# Side-chain requirements of a minibinder against a cyanobacterial thioredoxin

A binder for this site on thioredoxin from Cyanophyceae has to cover exposed aromatic and aliphatic side chains that lie among amides and charged groups. Shielding the nonpolar surface from water is favorable, but any polar group buried along with it needs a new hydrogen-bond partner. Variants of a 66-residue minibinder were compared on this mixed surface. All structures and effects on binding were computational predictions, and none was measured.

Target sequence: MMLSVNNHNFSHVVLESPNPVLVNFWAPWCGLCLLINPFLHKIQNEWDGPLEVVSINADQNFQLANTYRLKNLPTLILFNEGKIIHRIEEIKGRDELIQQLHCVKVNSLPKSA

Starting binder sequence: NERLRTAREMLADPGYEMKPFVFYQVYRLLKRAGETELARRMMDKARRQLSAEEVERLERAYAAKQ

Predicted complex (target, then binder):
Amino acid sequence: MMLSVNNHNFSHVVLESPNPVLVNFWAPWCGLCLLINPFLHKIQNEWDGPLEVVSINADQNFQLANTYRLKNLPTLILFNEGKIIHRIEEIKGRDELIQQLHCVKVNSLPKSA
Amino acid sequence: NERLRTAREMLADPGYEMKPFVFYQVYRLLKRAGETELARRMMDKARRQLSAEEVERLERAYAAKQ
């Protein structure tokens, strides 16, 4: 369901997207990363307008992990028009993630028309 | 393989700045692959780019995986 992105297609899929893109950096050894997928789908469904949600395996994409200065996983970065709008990292658990995603949704959108 | 090629390119470019997280991931790859010389290059690059404390942490992580 969630599109997998790598070093070769990142610019096209993320930076050149006509829609906001929520990028989920993960790895197979990251247990919390595996638990957050349902919440990302929830955010996508609740977003006012289109939102692309994609995943990047940080273990397979060293250059992207380096470029975006990852310190830990999961790391979520919201892009719009090729620019970073918001960054979520150092997540301790599910409740903190939900709270931060709620704040991103509220702070990242202009008022509804 | 692709990951080793990427690691080699990142370590070969003296102007390419690597962050601690990526040094740890590259270190893990190089240990598994038995790439002793490339691991030395990695540590040389880390000594140029990271604080002494960060380098010490990398060295301890490398030794612990013996």
């Amino acid at each position: 369901m969630m599109l997998s992105v790598n070093n070769h297609n990142f610019s096209h899929v993320v930076l050149e997207s006509p829609n906001p893109v929520l990028v989920n950096f993960w790895a197979p050894w990251c247990g919390l990363c595996l638990l957050i997928n349902p919440f990302l789908h929830k955010i996508q469904n609740e977003w006012d307008g289109p939102l692309e949600v994609v995943s990047i395996n940080a273990d397979q994409n060293f250059q992207l992990a380096n470029t975006y200065r990852l310190k830990n996983l999961p790391t979520l970065i919201l892009f719009n028009e090729g620019k970073i709008i918001h960054r979520i990292e150092e997540i301790k658990g599910r409740d903190e993630l939900i709270q931060q995603l709620h704040c991103v949704k509220v702070n990242s959108l202009p008022k509804s028309a | 393989n692709e990951r080793l090629r990427t690691a080699r390119e990142m370590l070969a470019d003296p102007g390419y700045e690597m962050k601690p997280f990526v040094f740890y991931q590259v270190y893990r790859l190089l240990k598994r692959a038995g790439e002793t010389e490339l691991a030395r290059r990695m540590m040389d690059k880390a000594r140029r780019q990271l604080s002494a404390e960060e380098v010490e942490r990398l060295e301890r992580a490398y030794a612990a995986k013996q």

Each design was made from the running best, initially the starting binder, and judged against it. Changes always refer to the binder, and the target's residues are labelled as such.

## Helix 2 and the preceding loop

The first design, V26I in helix 2, was predicted to be strongly damaging. V26 had rested against target F62, whereas the isoleucine variant could not be placed reliably on the target. Isoleucine is only one methylene larger, which suggested little spare room beside the ring.

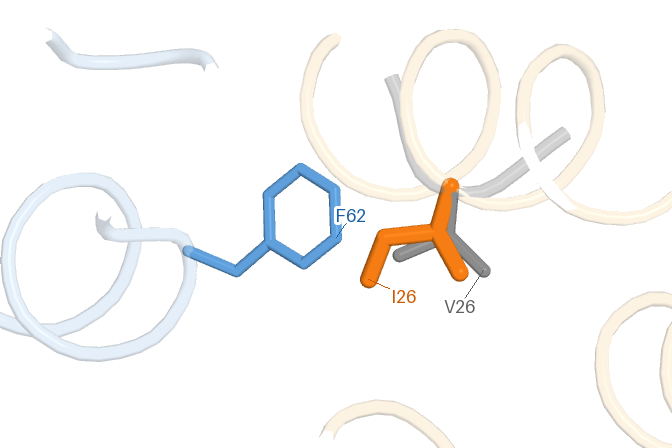
V26I laid onto the earlier pose beside target F62, with the old side chain gray, the new one orange and the target blue. These views use one predicted model apiece and draw its polar contacts as dashes; the discussion ignores those that don't recur across predictions.

Combining V22K and R28Q in the same helix was also predicted to be severely damaging. V22 had sat against target A65 and N66, while R28 only grazed target W29. No dependable complex emerged. Forcing a long, charged lysine into a valine's space was the likelier cause, although the changes were not separated.

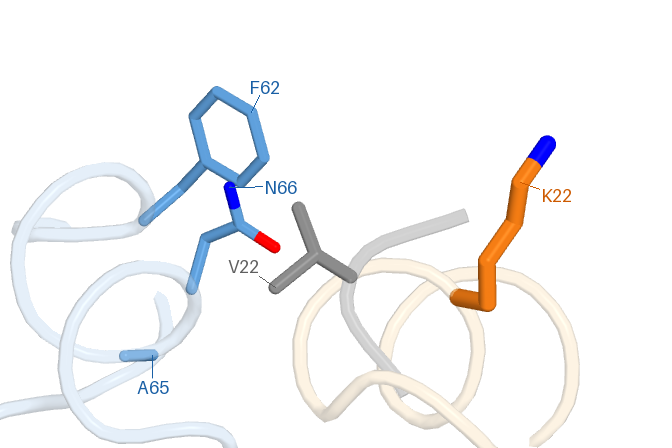
V22K with target F62, A65 and N66.

The loop changes Y16E and K19S were predicted to be tolerated, with no net effect, and were not retained. E16 kept the hydrogen bond to target N66 but lacked the tyrosine's packing. S19 kept its backbone bond to that residue and lost contact with target R69. New hydrogen bonds, from the E17 backbone to target R69 and from Q25 to target D59, may have offset these losses.

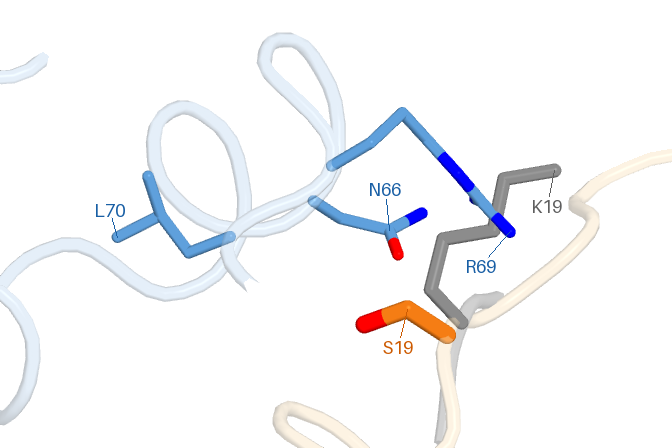
K19S with target N66, R69 and L70.

A design pairing M18N in the loop with F21L in helix 2 was predicted to be highly damaging. M18 had only brushed target N66, but F21 had lain against target W29, A65, L70, K71 and L73. The variant had no credible bound structure. Leucine may have been unable to fill a pocket suited to a flat ring, though M18N could have contributed.

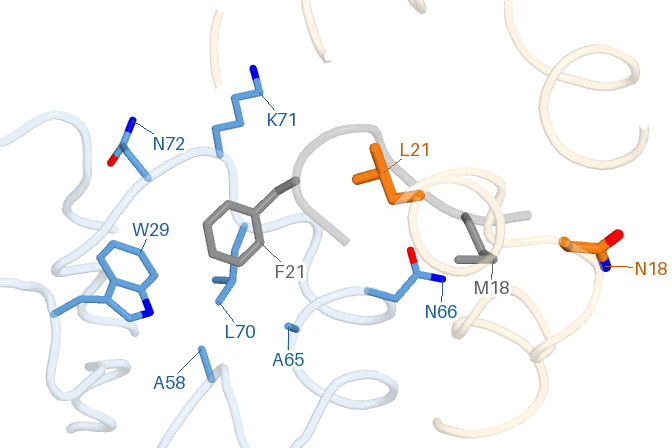
F21L and M18N laid onto the earlier pose, with target W29, A58, A65, N66, L70, K71 and N72.

## The start of helix 1 and the pocket around F21

E2H, near the start of helix 1, was predicted to be strongly damaging. The glutamate had made only marginal contact with target H8, yet the histidine variant lacked a reliable binding mode. The contacts did not explain so large an effect.

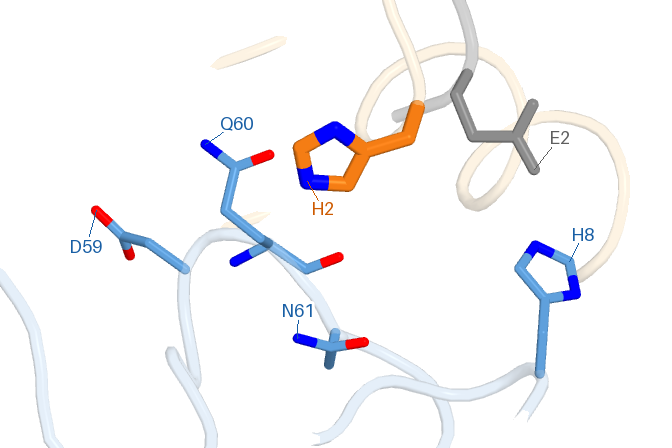
E2H laid onto the earlier pose, with target H8, D59, Q60 and N61.

On its own, F21Y was predicted to be damaging. The phenylalanine's fit among target W29, A65, L70, K71 and L73 gave way to an uncertain placement of the binder. Tyrosine preserves the ring but adds a hydroxyl, which was plausibly too bulky or too polar for this largely hydrophobic pocket.

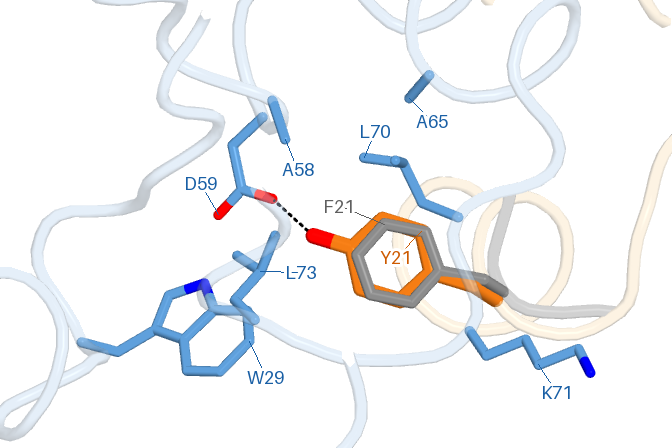
F21Y with target W29, A58, D59, A65, L70, K71 and L73.

Together, E2R and R3L were predicted to be severely damaging. R3 had hydrogen-bonded to the backbone of target D59 and leaned on target Q60, with E2 at the fringe near target H8. No trustworthy complex was obtained. Leucine cannot make that bond, and reversing the charge at position 2 may have unsettled the helix's amino end, so either change could have been responsible.

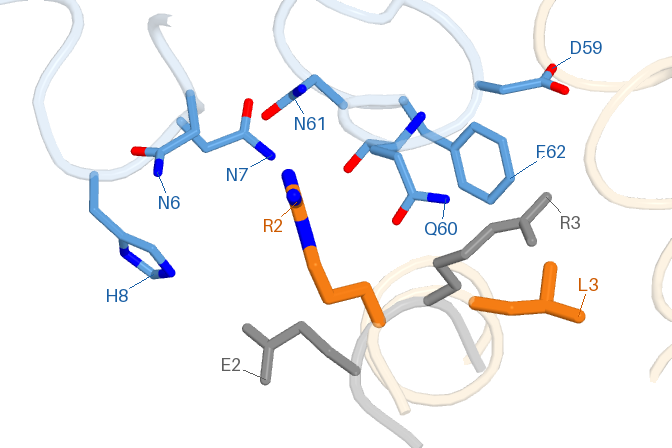
E2R and R3L laid onto the earlier pose, with target N6, N7, H8, D59, Q60, N61 and F62.

The single change R3A was likewise predicted to be highly damaging, and it left the binder's placement unresolved. Alanine was presumably too short to reach target D59 and Q60 as arginine had. Position 3 therefore mattered in this background, although the design did not distinguish the roles of length, charge and hydrogen bonding.

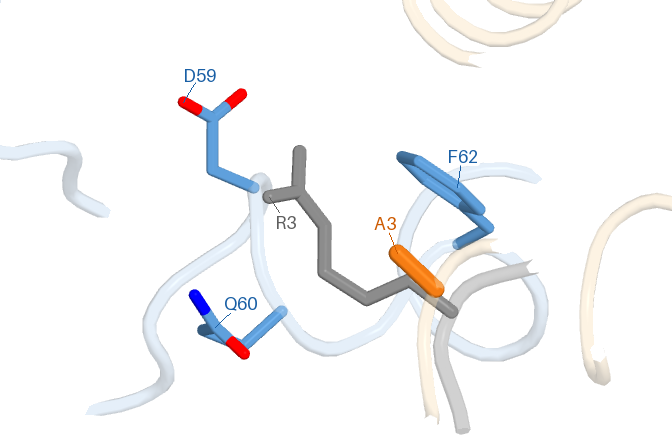
R3A laid onto the earlier pose, with target D59, Q60 and F62.

## The helices around target F62

L29Y in helix 2 was predicted to be strongly advantageous, and this design became the running best. Both side chains lay against target F62, but tyrosine offered a broad aromatic face, probably a better partner for an exposed ring. Elsewhere, R3 gained contact with target F62, M18 with target N66 and F21 with target N72. The gain came despite the loss of R3's hydrogen bond to target D59 and M10's contact with target Q63.

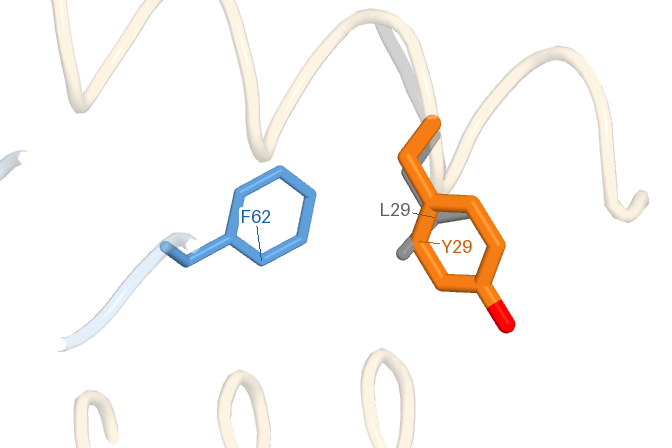
L29Y beside target F62.

Adding Y24R and Y27L, both in helix 2, was predicted to be advantageous, and the pair was carried forward with Y29. Neither position touched the target consistently before or after, and Q25 lost contacts with target A58 and F62. The interface thus offered no clear explanation. An effect on the binder's own fold was possible, since arginine and leucine both favor helices.

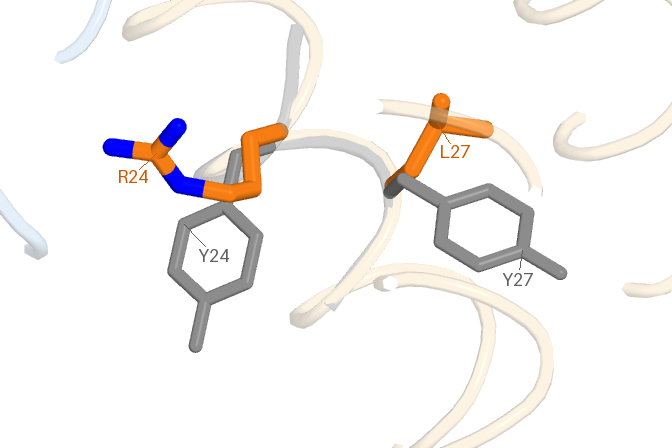
Y24R and Y27L, with no target residue close enough to be drawn.

In helix 1, M10W was predicted to be damaging. Methionine had touched only target F62 in the running best, whereas tryptophan also reached target Q63 and N66, and R3 regained its bond to the backbone of target D59. The added contacts brought no benefit, perhaps because the rigid indole crowded polar groups that a flexible methionine accommodated.

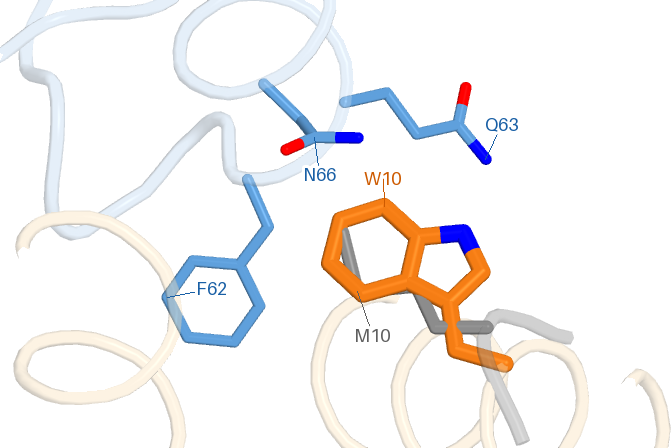
M10W with target F62, Q63 and N66.

The helix 2 changes F21K and V22H were predicted to be severely damaging. F21 had engaged target W29 and the stretch from L70 to L73, and V22 had met target A65 and N66. With both replaced, no reliable bound arrangement remained. A charge in the pocket and a larger polar ring beside it were both plausible causes.

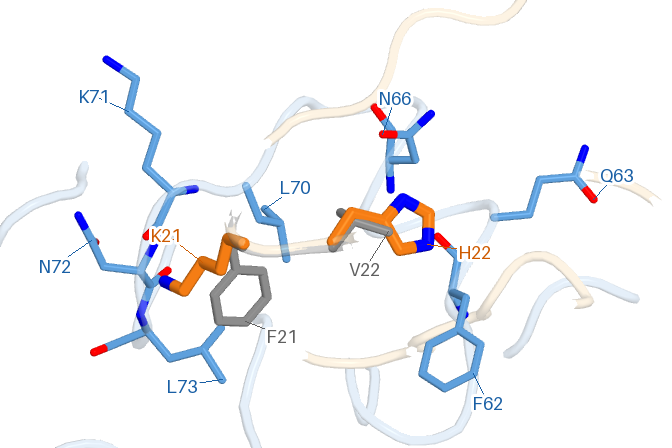
F21K and V22H laid onto the earlier pose, with target F62, Q63, N66, L70, K71, N72 and L73.

## The loop and helix 1

The loop change K19V was predicted to be advantageous and joined the running best. Valine preserved both the backbone hydrogen bond to target N66 and the packing against target R69. Because the contacts were unchanged, the benefit may have come from removing a positive charge near that arginine while keeping a nonpolar surface against it. The earlier serine, tested alongside Y16E, had removed the charge but lost the packing.

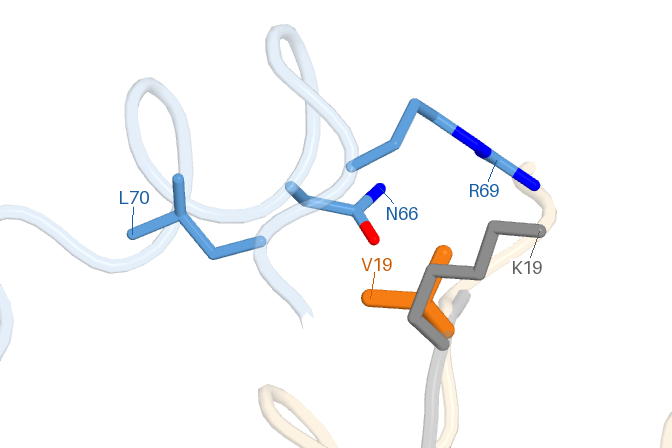
K19V with target N66, R69 and L70.

The next design, M10D in helix 1, was predicted to be damaging. Aspartate gave up methionine's contact with target F62 and found no steady replacement, although R3 again bonded to the backbone of target D59. Taken with M10W, this suggested that position 10 needed a nonpolar side chain of moderate bulk.

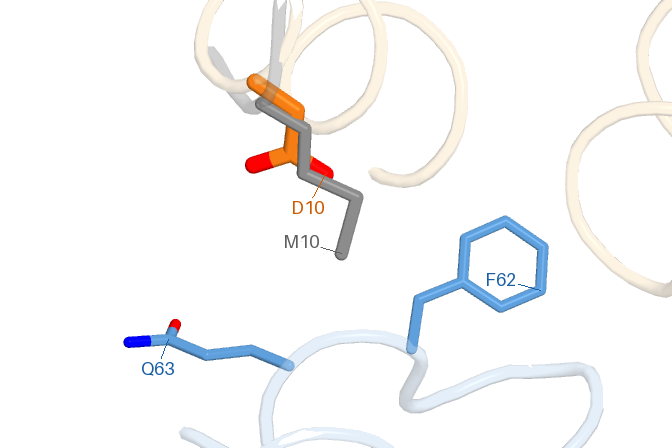
M10D with target F62 and Q63.

R3E with V19M was predicted to be tolerated, making no appreciable difference, so the running best stood. E3 lay against target Q60 and F62 as arginine had. M19 kept valine's contacts and also reached target K71. Unless the two changes offset each other, position 3 seemed to depend more on reach than on positive charge, a reading consistent with R3A in the earlier background.

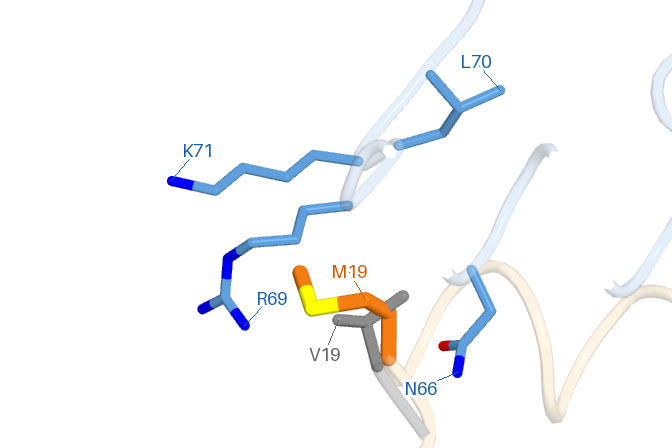
V19M with target N66, R69, L70 and K71.

When M10T was combined with M18H, the effect was predicted to be strongly damaging. The methionines had covered target F62 and N66, respectively, and the variant could not be positioned with confidence. Threonine is shorter and histidine more rigid and polar, so either may have disrupted that packing.

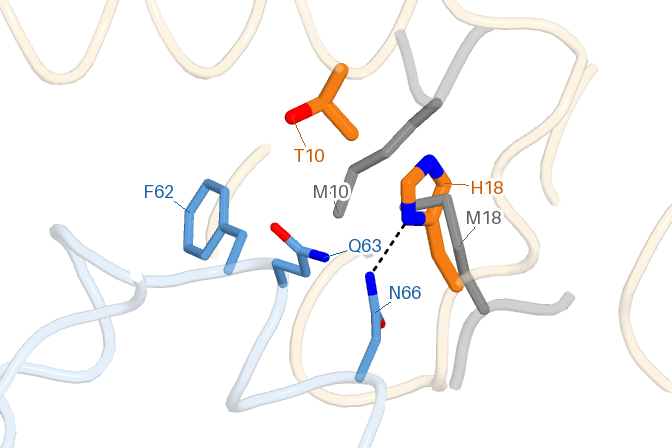
M18H and M10T with target F62, Q63 and N66.

Y16T and V19S, both in the loop, were predicted to be highly damaging. T16 lost the hydrogen bond to target N66 and scarcely reached it. S19 exchanged valine's contacts with target N66 and R69 for a bond to the backbone of target L70, while M10 gained contact with target N66. Serine had been tolerated earlier, when positions 16 and 19 both kept their bonds to target N66, so the loss of those bonds was a likely cause.

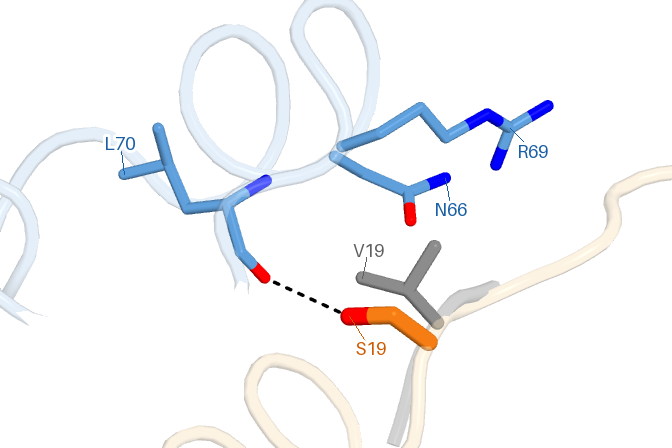
V19S with target N66, R69 and L70.

Shortening the loop's methionine through M18A was predicted to be severely damaging. Alanine retained only a trace of the packing against target N66. Contacts also disappeared between M10 and target F62, Y16 and target N66, and F21 and target N72. New ones from E2 to target N7 and from F21 to target A58 did not compensate. The spread of the losses suggested that M18 braced neighboring parts of the interface.

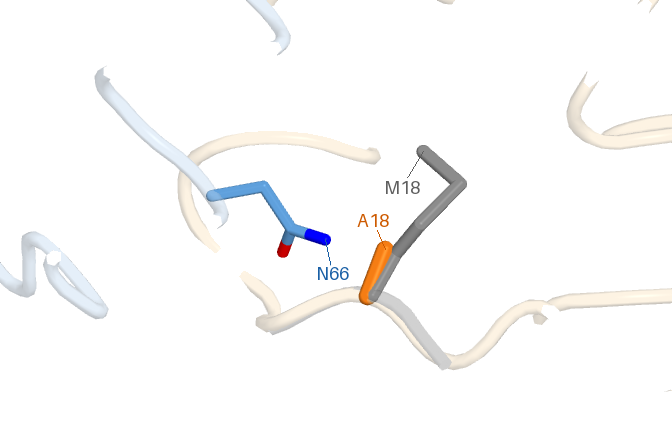
M18A beside target N66.

## What the target surface favored

The best design overall carried Y24R, Y27L, L29Y and K19V. It was predicted to be far better than the starting binder, and its interface was modelled with confidence.

Final binder sequence: NERLRTAREMLADPGYEMVPFVFRQVLRYLKRAGETELARRMMDKARRQLSAEEVERLERAYAAKQ

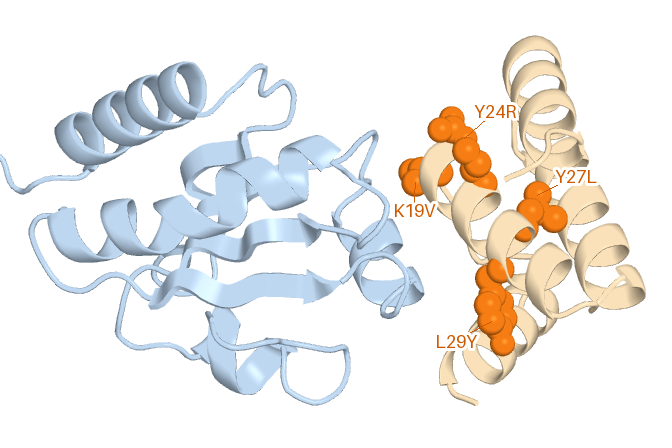
The final complex, with the target pale blue, the binder pale orange and the side chains that differ from the start as orange spheres.

The predictions favored two hydrophobic anchors. One was phenylalanine at binder position 21, set against target W29 and L70 to L73. The other was a cluster around target F62, comprising an aromatic residue at 29, a compact valine at 26, a flexible methionine at 10 and a side chain at 3 long enough to reach target Q60 as well.

Between these anchors, the models favored surrounding target N66 with backbone hydrogen bonds from binder positions 17 and 19, a hydrogen-bonding side chain at 16, and packing from M18 and V22. An uncharged, nonpolar residue at 19 suited target R69. R24 and L27 were favored as a pair without steady target contact, and E2, which hydrogen-bonded to target H8 in the final model, was best left in place.

The predictions argued against added bulk at 10 or 26, an acid at 10, a hydroxyl on the ring at 21 and truncation at 3 or 18. On the weaker evidence of paired changes, they also disfavored charged or larger polar residues at 21 and 22.